The binder covers a patch of β-strands and neighbouring loops on large ribosomal subunit protein bL17 from Gluconacetobacter diazotrophicus. This surface combines hydrophobic side chains, exposed backbone groups and several positively charged residues. The binder is a helical miniprotein of 94 residues.

Target sequence: MRHGVAGRKLGVTSSHRAAMFRNMAVALIKHEQITTTLPKAKELRPVVEKLITLGKRGDLHARRQAYAQLRDDVIVSKLFSAVADRYKARNGGYIRVLKAGIRHGDAADMAVIELVDRDVAAKGQDSGPRPEAAAEDSLAA

Starting binder sequence: MSFEEEREKFLKLAKKQLKEAKEEAEKLGERPPDFVLVIRLNFQVKSIKGAKPGELKKIGKKYLKLFKSQVEEFPEKYRKLAKKFIKEWEELLK

Here is the predicted structure of the unmutated complex.
């Protein structure tokens, strides 16, 4: 029996989509805030909320399941430590999606997706001098 | 009023609000580029800069709807600033 036939539309498109959402989930857990299109943010929200629920379970099976989705040991470790501890008393509602605006060019609806009560330092720590490019664009406007 | 004069009027308001949002981010302990009001106003500034003749009012109304649709969902700590921005755009768009 072919594994995955029911879960695949055209194979290649599904693989690229899965990789994109994996990368976005890793980025969201790492930086705790990202900007993307509104449809992608809405689809990403339940994916990451399920991952946070796995982190709250904390058992080995949950950790293996999270690794299968994220493929990133560092981010799984963060998910099962700092992130899990942050939300241990909260039942769902870990992710906020805020409409951000309209991307010029294609008029796409844009959104900020972030962890509720996010660590504001997470976005600047591993990125190096990333903020100066964004700040220059904002100031030039 | 020419299109360019109208666009500069819209840009002036958006840039003023952007400066206020950056100051608010610093007060709240956020990095200004990561503050949602700064992010939103950056999108609005880009939309105004890229506007074609006849589009400025439509762009302004679109962003006004975005601000209004979520103002009560914003964390309380900056909801007042968001409401101030809403009133200023309402006045400009009369």
């Amino acid at each position: 029996m072919r594994h995955g036939v029911a879960g695949r539309k055209l194979g290649v498109t599904s693989s690229h989509r899965a990789a994109m959402f994996r990368n976005m989930a890793v980025a969201l857990i790492k930086h705790e805030q990202i900007t993307t299109t509104l449809p992608k943010a809405k689809e990403l929200r339940p994916v990451v909320e399920k991952l946070i629920t796995l982190g709250k379970r904390g058992d080995l099976h949950a950790r293996r399941q999270a690794y299968a989705q994220l493929r990133d040991d560092v981010i799984v470790s963060k998910l099962f430590s700092a992130v899990a501890d942050r939300y241990k008393a909260r039942n769902g509602g870990y992710i906020r999606v805020l409409k951000a605006g309209i991307r010029h060019g294609d008029a796409a609806d844009m959104a900020v997706i972030e962890l509720v009560d996010r660590d504001v330092a997470a976005k600047g720590q591993d990125s190096g001098p990333r903020p100066e490019a964004a700040a220059e664009d904002s100031l030039a406007a | 009023m020419s299109f360019e004069e109208e666009r500069e009027k819209f840009l002036k308001l958006a840039k003023k609000q952007l400066k206020e949002a950056k100051e608010e981010a610093e007060k709240l302990g956020e990095r200004p580029p990561d503050f949602v009001l700064v992010i939103r106003l950056n999108f609005q500034v880009k939309s105004i800069k890229g506007a074609k003749p006849g589009e400025l009012k439509k762009i302004g109304k679109k962003y006004l709807k975005l601000f209004k649709s979520q103002v009560e969902e914003f964390p309380e700590k900056y909801r007042k600033l968001a409401k101030k921005f809403i009133k200023e755009w309402e006045e400009l768009l009369k």

Helices 2 and 3 of the binder lie across the target strand running from R96 to R103, and helix 2 also reaches target T35, M110 and V112. The binder loop before helix 2 meets target Q33, R118, V120 and K123.

All structures here are computed, and each change in binding reflects how a structure prediction model rates the interface, with nothing measured. Every mutant carries one or more swaps in the binder and is compared with the parent sequence, meaning the best design so far.

Q: What does V45I, in helix 2, do to binding?

A: Predicted binding stays about the same. Neither valine nor the slightly larger isoleucine makes steady contact with the target from this position, so the extra methyl group seems to have little to act on. The parent sequence keeps V45.

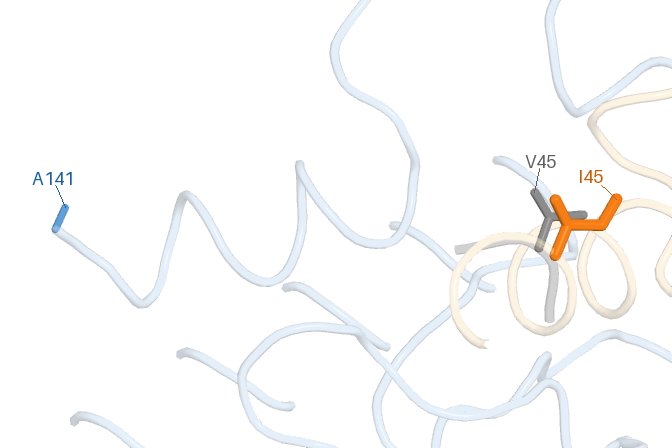
V45I is shown with target A141, with the old side chain in gray, the new one in orange and the target residue in blue. Only one of the repeated predictions is pictured each time, with dashes for its possible hydrogen bonds; the text counts only contacts that most of the models share.

Q: How does the binder respond to I39W, also in helix 2?

A: This swap is predicted to diminish binding sharply. Binder I39 rests against target V112. Tryptophan reaches both V112 and T35 of the target, but the binder shifts, and its N42 picks up a contact with target A140. The large ring probably cannot fit without displacing the helix, and the added contacts do not compensate. I39 stays.

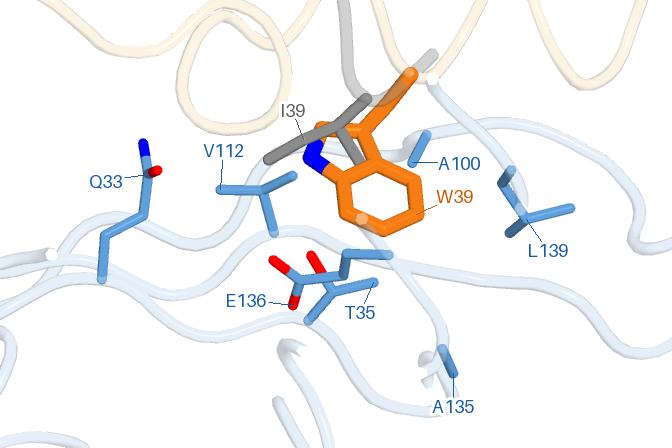
I39W is shown among target residues including Q33, T35, A100 and V112.

Q: What happens with Q70Y in helix 3?

A: The mutant is less likely to bind, by the model. Binder Q70 hydrogen-bonds to the backbone of target V97 and K99 while lying against L98 and K99. Tyrosine only leans on target K99, and the binder moves. A slim amide that can both donate and accept hydrogen bonds appears to suit this exposed strand better than a ring does, and Q70 is retained.

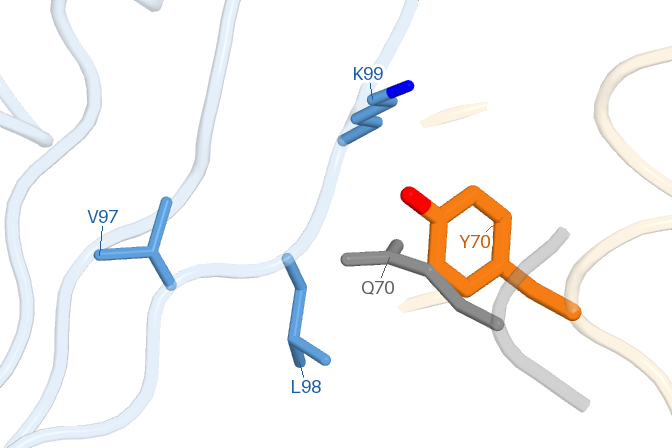
Q70Y is shown beside target V97, L98 and K99.

Q: What is the effect of L18I/R31I, in helix 1 and the loop after it?

A: The model sees essentially no change in binding. Binder position 18 has no steady target contact with either side chain. Binder R31 only brushes target K123 and G124, and isoleucine brushes V120 instead. Elsewhere, binder F43 loses contact with target R103, at no evident net cost. Neither swap is carried forward.

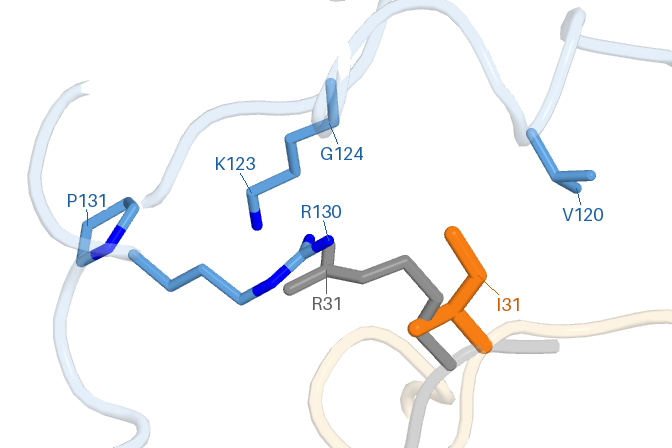
R31I is shown with target residues including V120, K123 and G124.

Q: How does Y63R/Q70L, a pair of swaps in helix 3, fare?

A: By the model, this mutant is far less likely to bind. In the parent sequence, Y63 covers target G101 and I102 and hydrogen-bonds to the I102 backbone, while Q70 bonds to the same strand further along. The mutant cannot be placed reliably, so its contacts are unknown. Leucine has no side-chain hydrogen bonds to offer and arginine lacks the aromatic ring, so either swap could be responsible. Both are dropped.

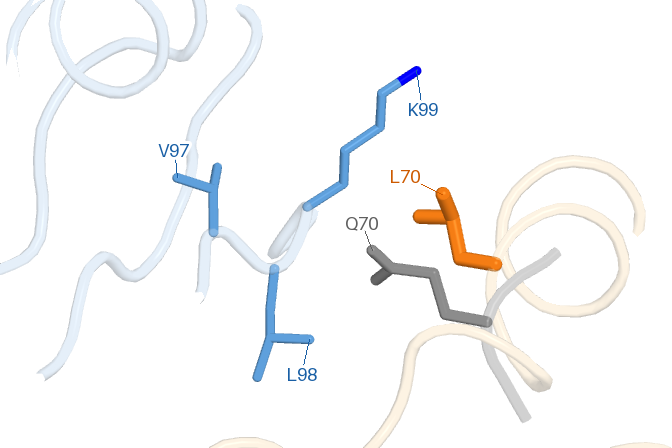
Q70L is shown with target V97, L98 and K99.

Q: What follows from R40W in helix 2?

A: The swap is predicted to boost binding. Binder R40 hydrogen-bonds to the backbone of target K99 and sits against A100, whereas tryptophan only grazes A100. However, binder F67 now settles against both target residues, so the benefit may come indirectly, through altered packing nearby. This mutant becomes the parent sequence.

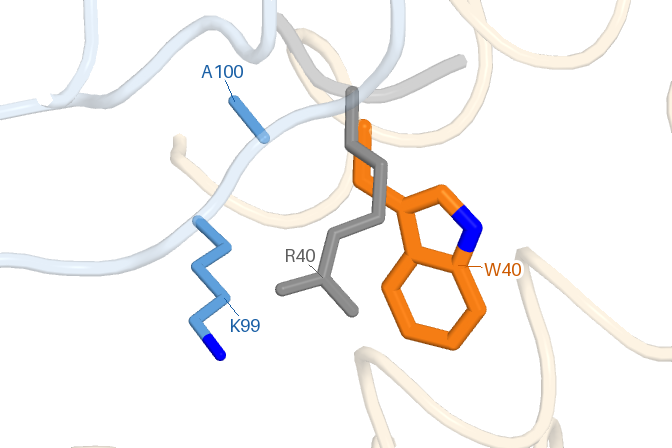
R40W is shown next to target K99 and A100.

Q: What does P33T/F43Y/Y78N do, with one swap in helix 2 and two in loops?

A: Binding is predicted to diminish. Binder positions 33 and 78 have no steady target contact before or after. Binder F43 lies over target T35, A100, G101 and M110, and tyrosine leaves T35 while adding I102 and R103.

The binder also shifts. Its D34 and W40 gain hydrogen bonds to the target, but its Y63 no longer presses against target I102, and its F67 leaves K99 and A100. The added hydroxyl may cause this rearrangement, though the loop swaps could also alter the binder's shape. None of the three is kept.

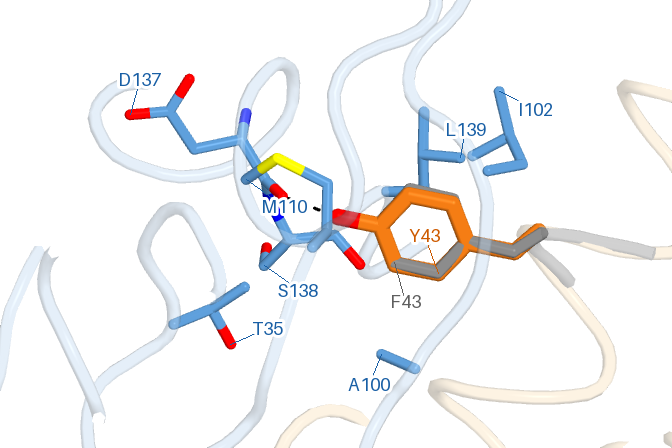
F43Y is shown among target residues including T35, A100, I102 and M110.

Q: How does I39V/E73W, spanning helices 2 and 3, affect binding?

A: A large loss of binding is predicted. Valine at binder position 39 still touches target V112, and position 73 only skims target R96 and L98 as either glutamate or tryptophan. Binder F67 loses its contact with target K99, but these small differences do not explain so large a drop or show which swap causes it. The parent sequence is unchanged.

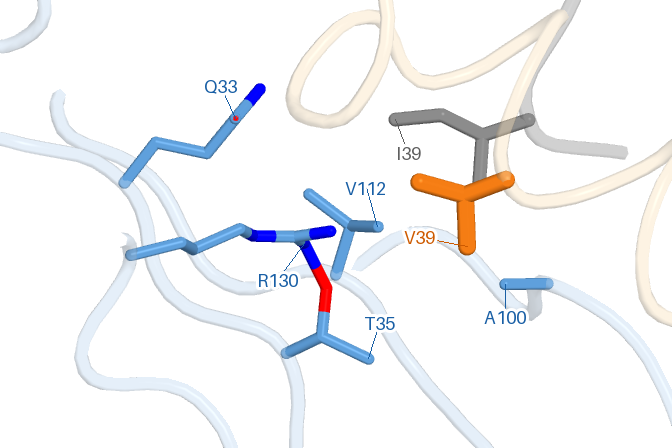
I39V is shown with target residues including Q33, T35, A100 and V112.

Q: What comes of G29Y, in the loop before helix 2?

A: The model makes this mutant much less likely to bind. Binder G29 has only a glancing contact with target V120, and the tyrosine version has no dependable bound arrangement. Glycine allows backbone angles that other residues resist, so the loop may need it to turn, or there may be no room for a ring. G29 remains.

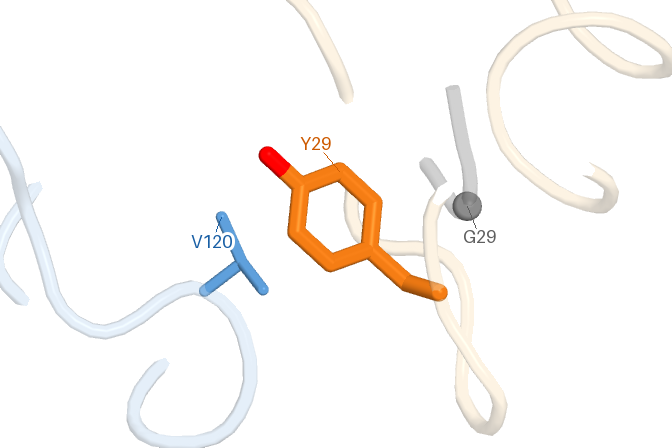
G29Y is shown near target V120.

Q: And D34L, in the same loop?

A: This swap is predicted to diminish binding greatly. Binder D34 forms a salt bridge with target K123 and a backbone hydrogen bond to Q33. Leucine preserves the backbone bond and touches target G124, but it cannot pair with the lysine. Binder V36, Y63 and F67 also lose packing contacts, which suggests that a polar link to target K123 helps seat both helices. The parent sequence keeps D34.

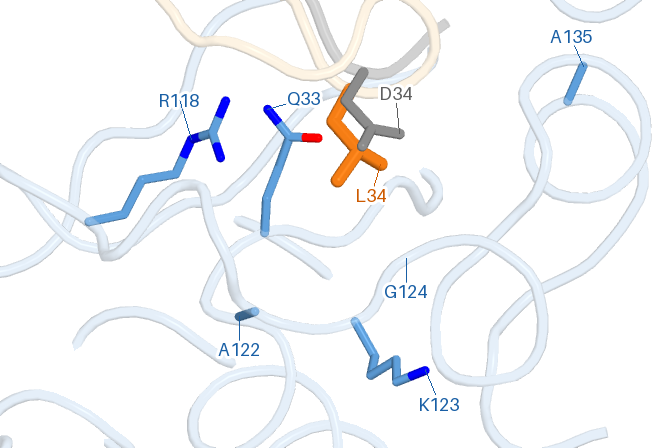
D34L is shown with target residues including Q33, R118, K123 and G124.

Q: What does V36R change, near the start of helix 2?

A: Binding becomes far less likely, by the model. Binder V36 nestles against the hydrophobic target residues L98 and V112. Arginine keeps the L98 contact and forms a salt bridge with target E114, but it leaves V112 and brings its positive charge close to target R96.

Binder D34 also loses its salt bridge, and binder W40 replaces F67 against target K99 and A100. Charge repulsion and a poorer fit plausibly outweigh the new ion pair. The swap is set aside.

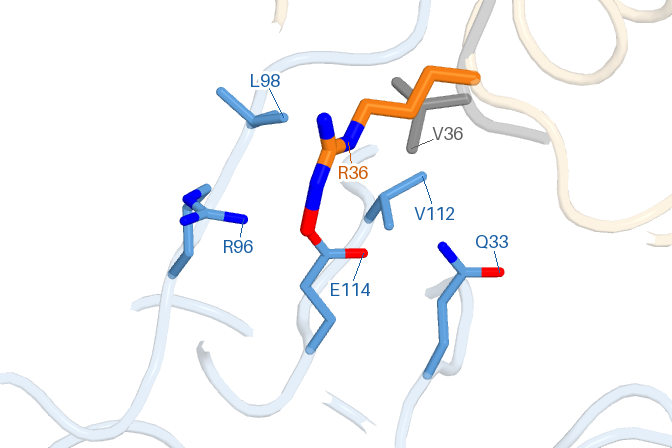
V36R is shown among target Q33, R96, L98, V112 and E114.

Q: How does W40R/V45I/F74L, in helix 2 and the loop after helix 3, compare?

A: Together these swaps are predicted to boost binding. Restored binder R40 again hydrogen-bonds to the backbone of target K99 and rests on A100, while binder F67 withdraws from both. Binder Q70 regains a hydrogen bond to the backbone of target V97. Binder I45 has no steady contact, and L74 meets target L98 as phenylalanine did.

Since V45I alone is neutral and R40W alone is favorable in the starting design, F74L is a plausible contributor, but no mutant isolates it. All three swaps enter the parent sequence.

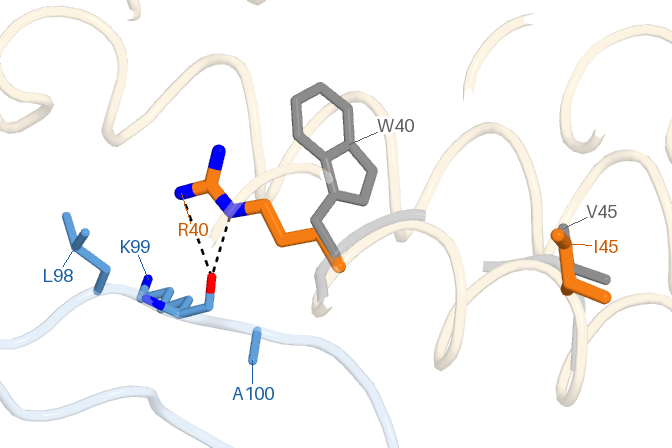
W40R and V45I are shown with target L98, K99 and A100.

Q: What happens with F10Y/L37P, in helices 1 and 2?

A: This mutant is more likely to bind, by the model. Neither position makes steady contact with the target before or after, so the contacts do not explain the gain. Proline is often well tolerated in the first turn of a helix and might help set the start of helix 2, but its effect cannot be separated from that of F10Y. Both swaps join the parent sequence.

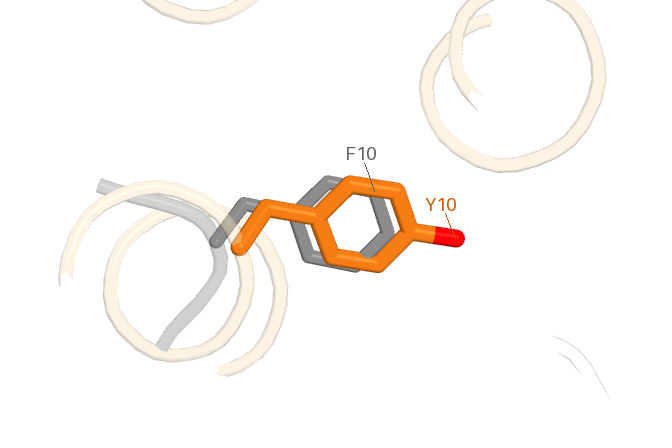
F10Y is shown with no target residue close enough to be drawn.

Q: What is the effect of R40P/Q70Y, in helices 2 and 3?

A: The pair is predicted to diminish binding steeply. Proline at binder position 40 still touches target A100 but loses the hydrogen bond to K99. Tyrosine at position 70 bonds to the target K99 backbone, yet gives up the V97 bond and the close fit against L98 and K99. Contacts of binder F43, Y63 and L66 also rearrange.

Q70Y is already unfavorable alone, and a proline this far into helix 2 may distort it as well. Neither swap is adopted.

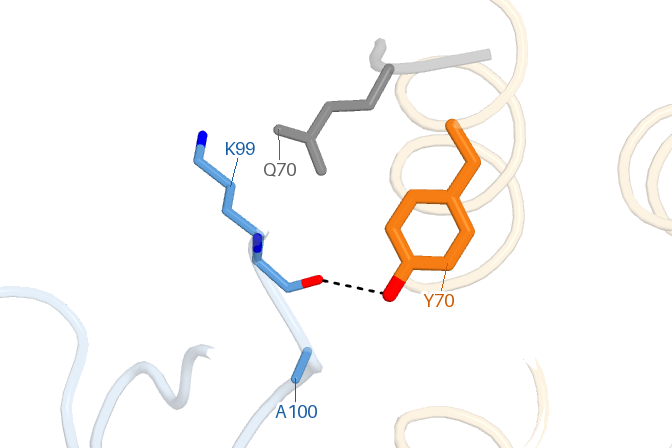
Q70Y is shown with target K99 and A100, with the old binder laid onto the new pose.

Q: How does D34N/R40W, in the loop and the following helix 2, fare?

A: The model rates this mutant less likely to bind. Asparagine at binder position 34 keeps the backbone bond to target Q33 and adds hydrogen bonds to R118 and the K123 backbone, but the salt bridge is gone. Here binder W40 holds the same contacts as arginine, while binder Q70 loses its bond to target V97.

R40W is favorable alone in the starting design, so the lost charge is a reasonable suspect, in keeping with D34L. Tryptophan could, however, behave differently in this background. The parent sequence keeps D34 and R40.

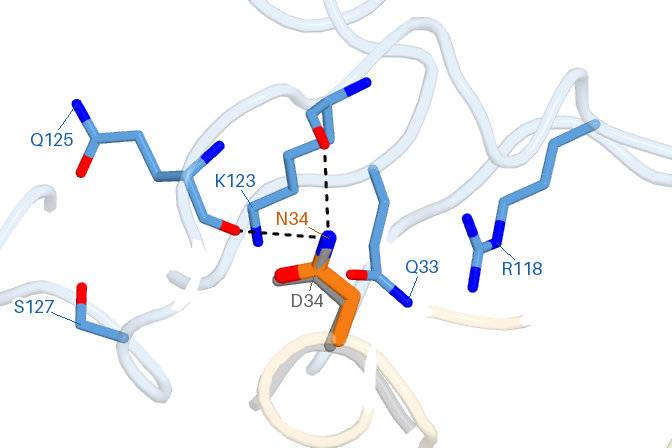
D34N is shown with target residues including Q33, R118 and K123.

Q: What comes of R31E/F43E/E73R, spread over the same loop and helices 2 and 3?

A: These swaps are predicted to diminish binding severely. In the parent sequence, R31 rests on target G124, F43 covers target T35, A100, G101 and M110, and E73 makes a backbone hydrogen bond to target R96. The model finds no reliable placement for the mutant, so its contacts are unknown.

Putting a charged glutamate in place of a ring over a largely nonpolar patch is a plausible cause, but the two charge reversals may also contribute. All three swaps are left out.

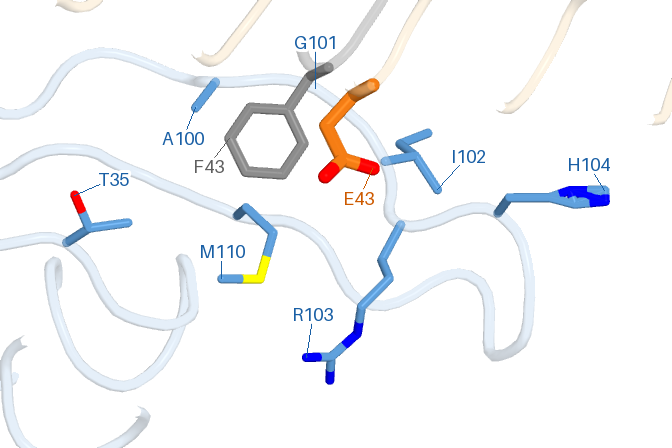
F43E is shown among target residues including T35, A100, G101 and M110.

The best design overall carries F10Y/L37P/V45I/F74L, with position 40 back at its original arginine. By the model, it is far more likely to bind than the starting design, and its interface is predicted with confidence.

Final binder sequence: MSFEEEREKYLKLAKKQLKEAKEEAEKLGERPPDFVPVIRLNFQIKSIKGAKPGELKKIGKKYLKLFKSQVEELPEKYRKLAKKFIKEWEELLK

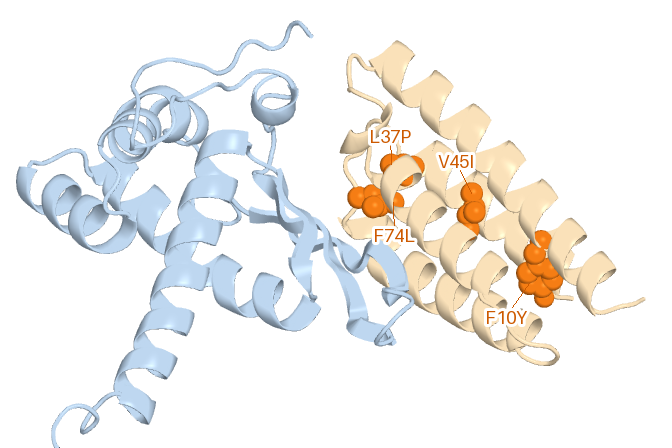
The whole final complex is shown with the target in pale blue, the binder in pale orange and the side chains that differ from the start as orange spheres.

The predictions favor a binder that hydrogen-bonds to the exposed backbone of target V97, K99 and I102, as binder Q70, R40 and Y63 do. The case for glutamine at position 70 is the clearest. Position 40 can take arginine or tryptophan, with the result depending on the accompanying swaps.

Around these bonds, the model prefers moderately sized hydrophobic side chains, with binder V36 and L74 against target L98 and binder I39 against target V112. The rings of binder F43 and Y63 cover the stretch from target A100 to I102, although both are changed only alongside other swaps. In the loop, the favored residues are a negatively charged D34, facing target K123, and glycine at position 29.

The predictions argue against bulky rings at binder positions 29, 39 and 70, arginine at 36 and loss of the charge at 34, and probably against proline at 40 and glutamate at 43. New contacts alone are a poor guide, because several mutants gain them while disturbing existing ones. Positions with no steady target contact also deserve attention, since changing 10 and 37 together improves predicted binding.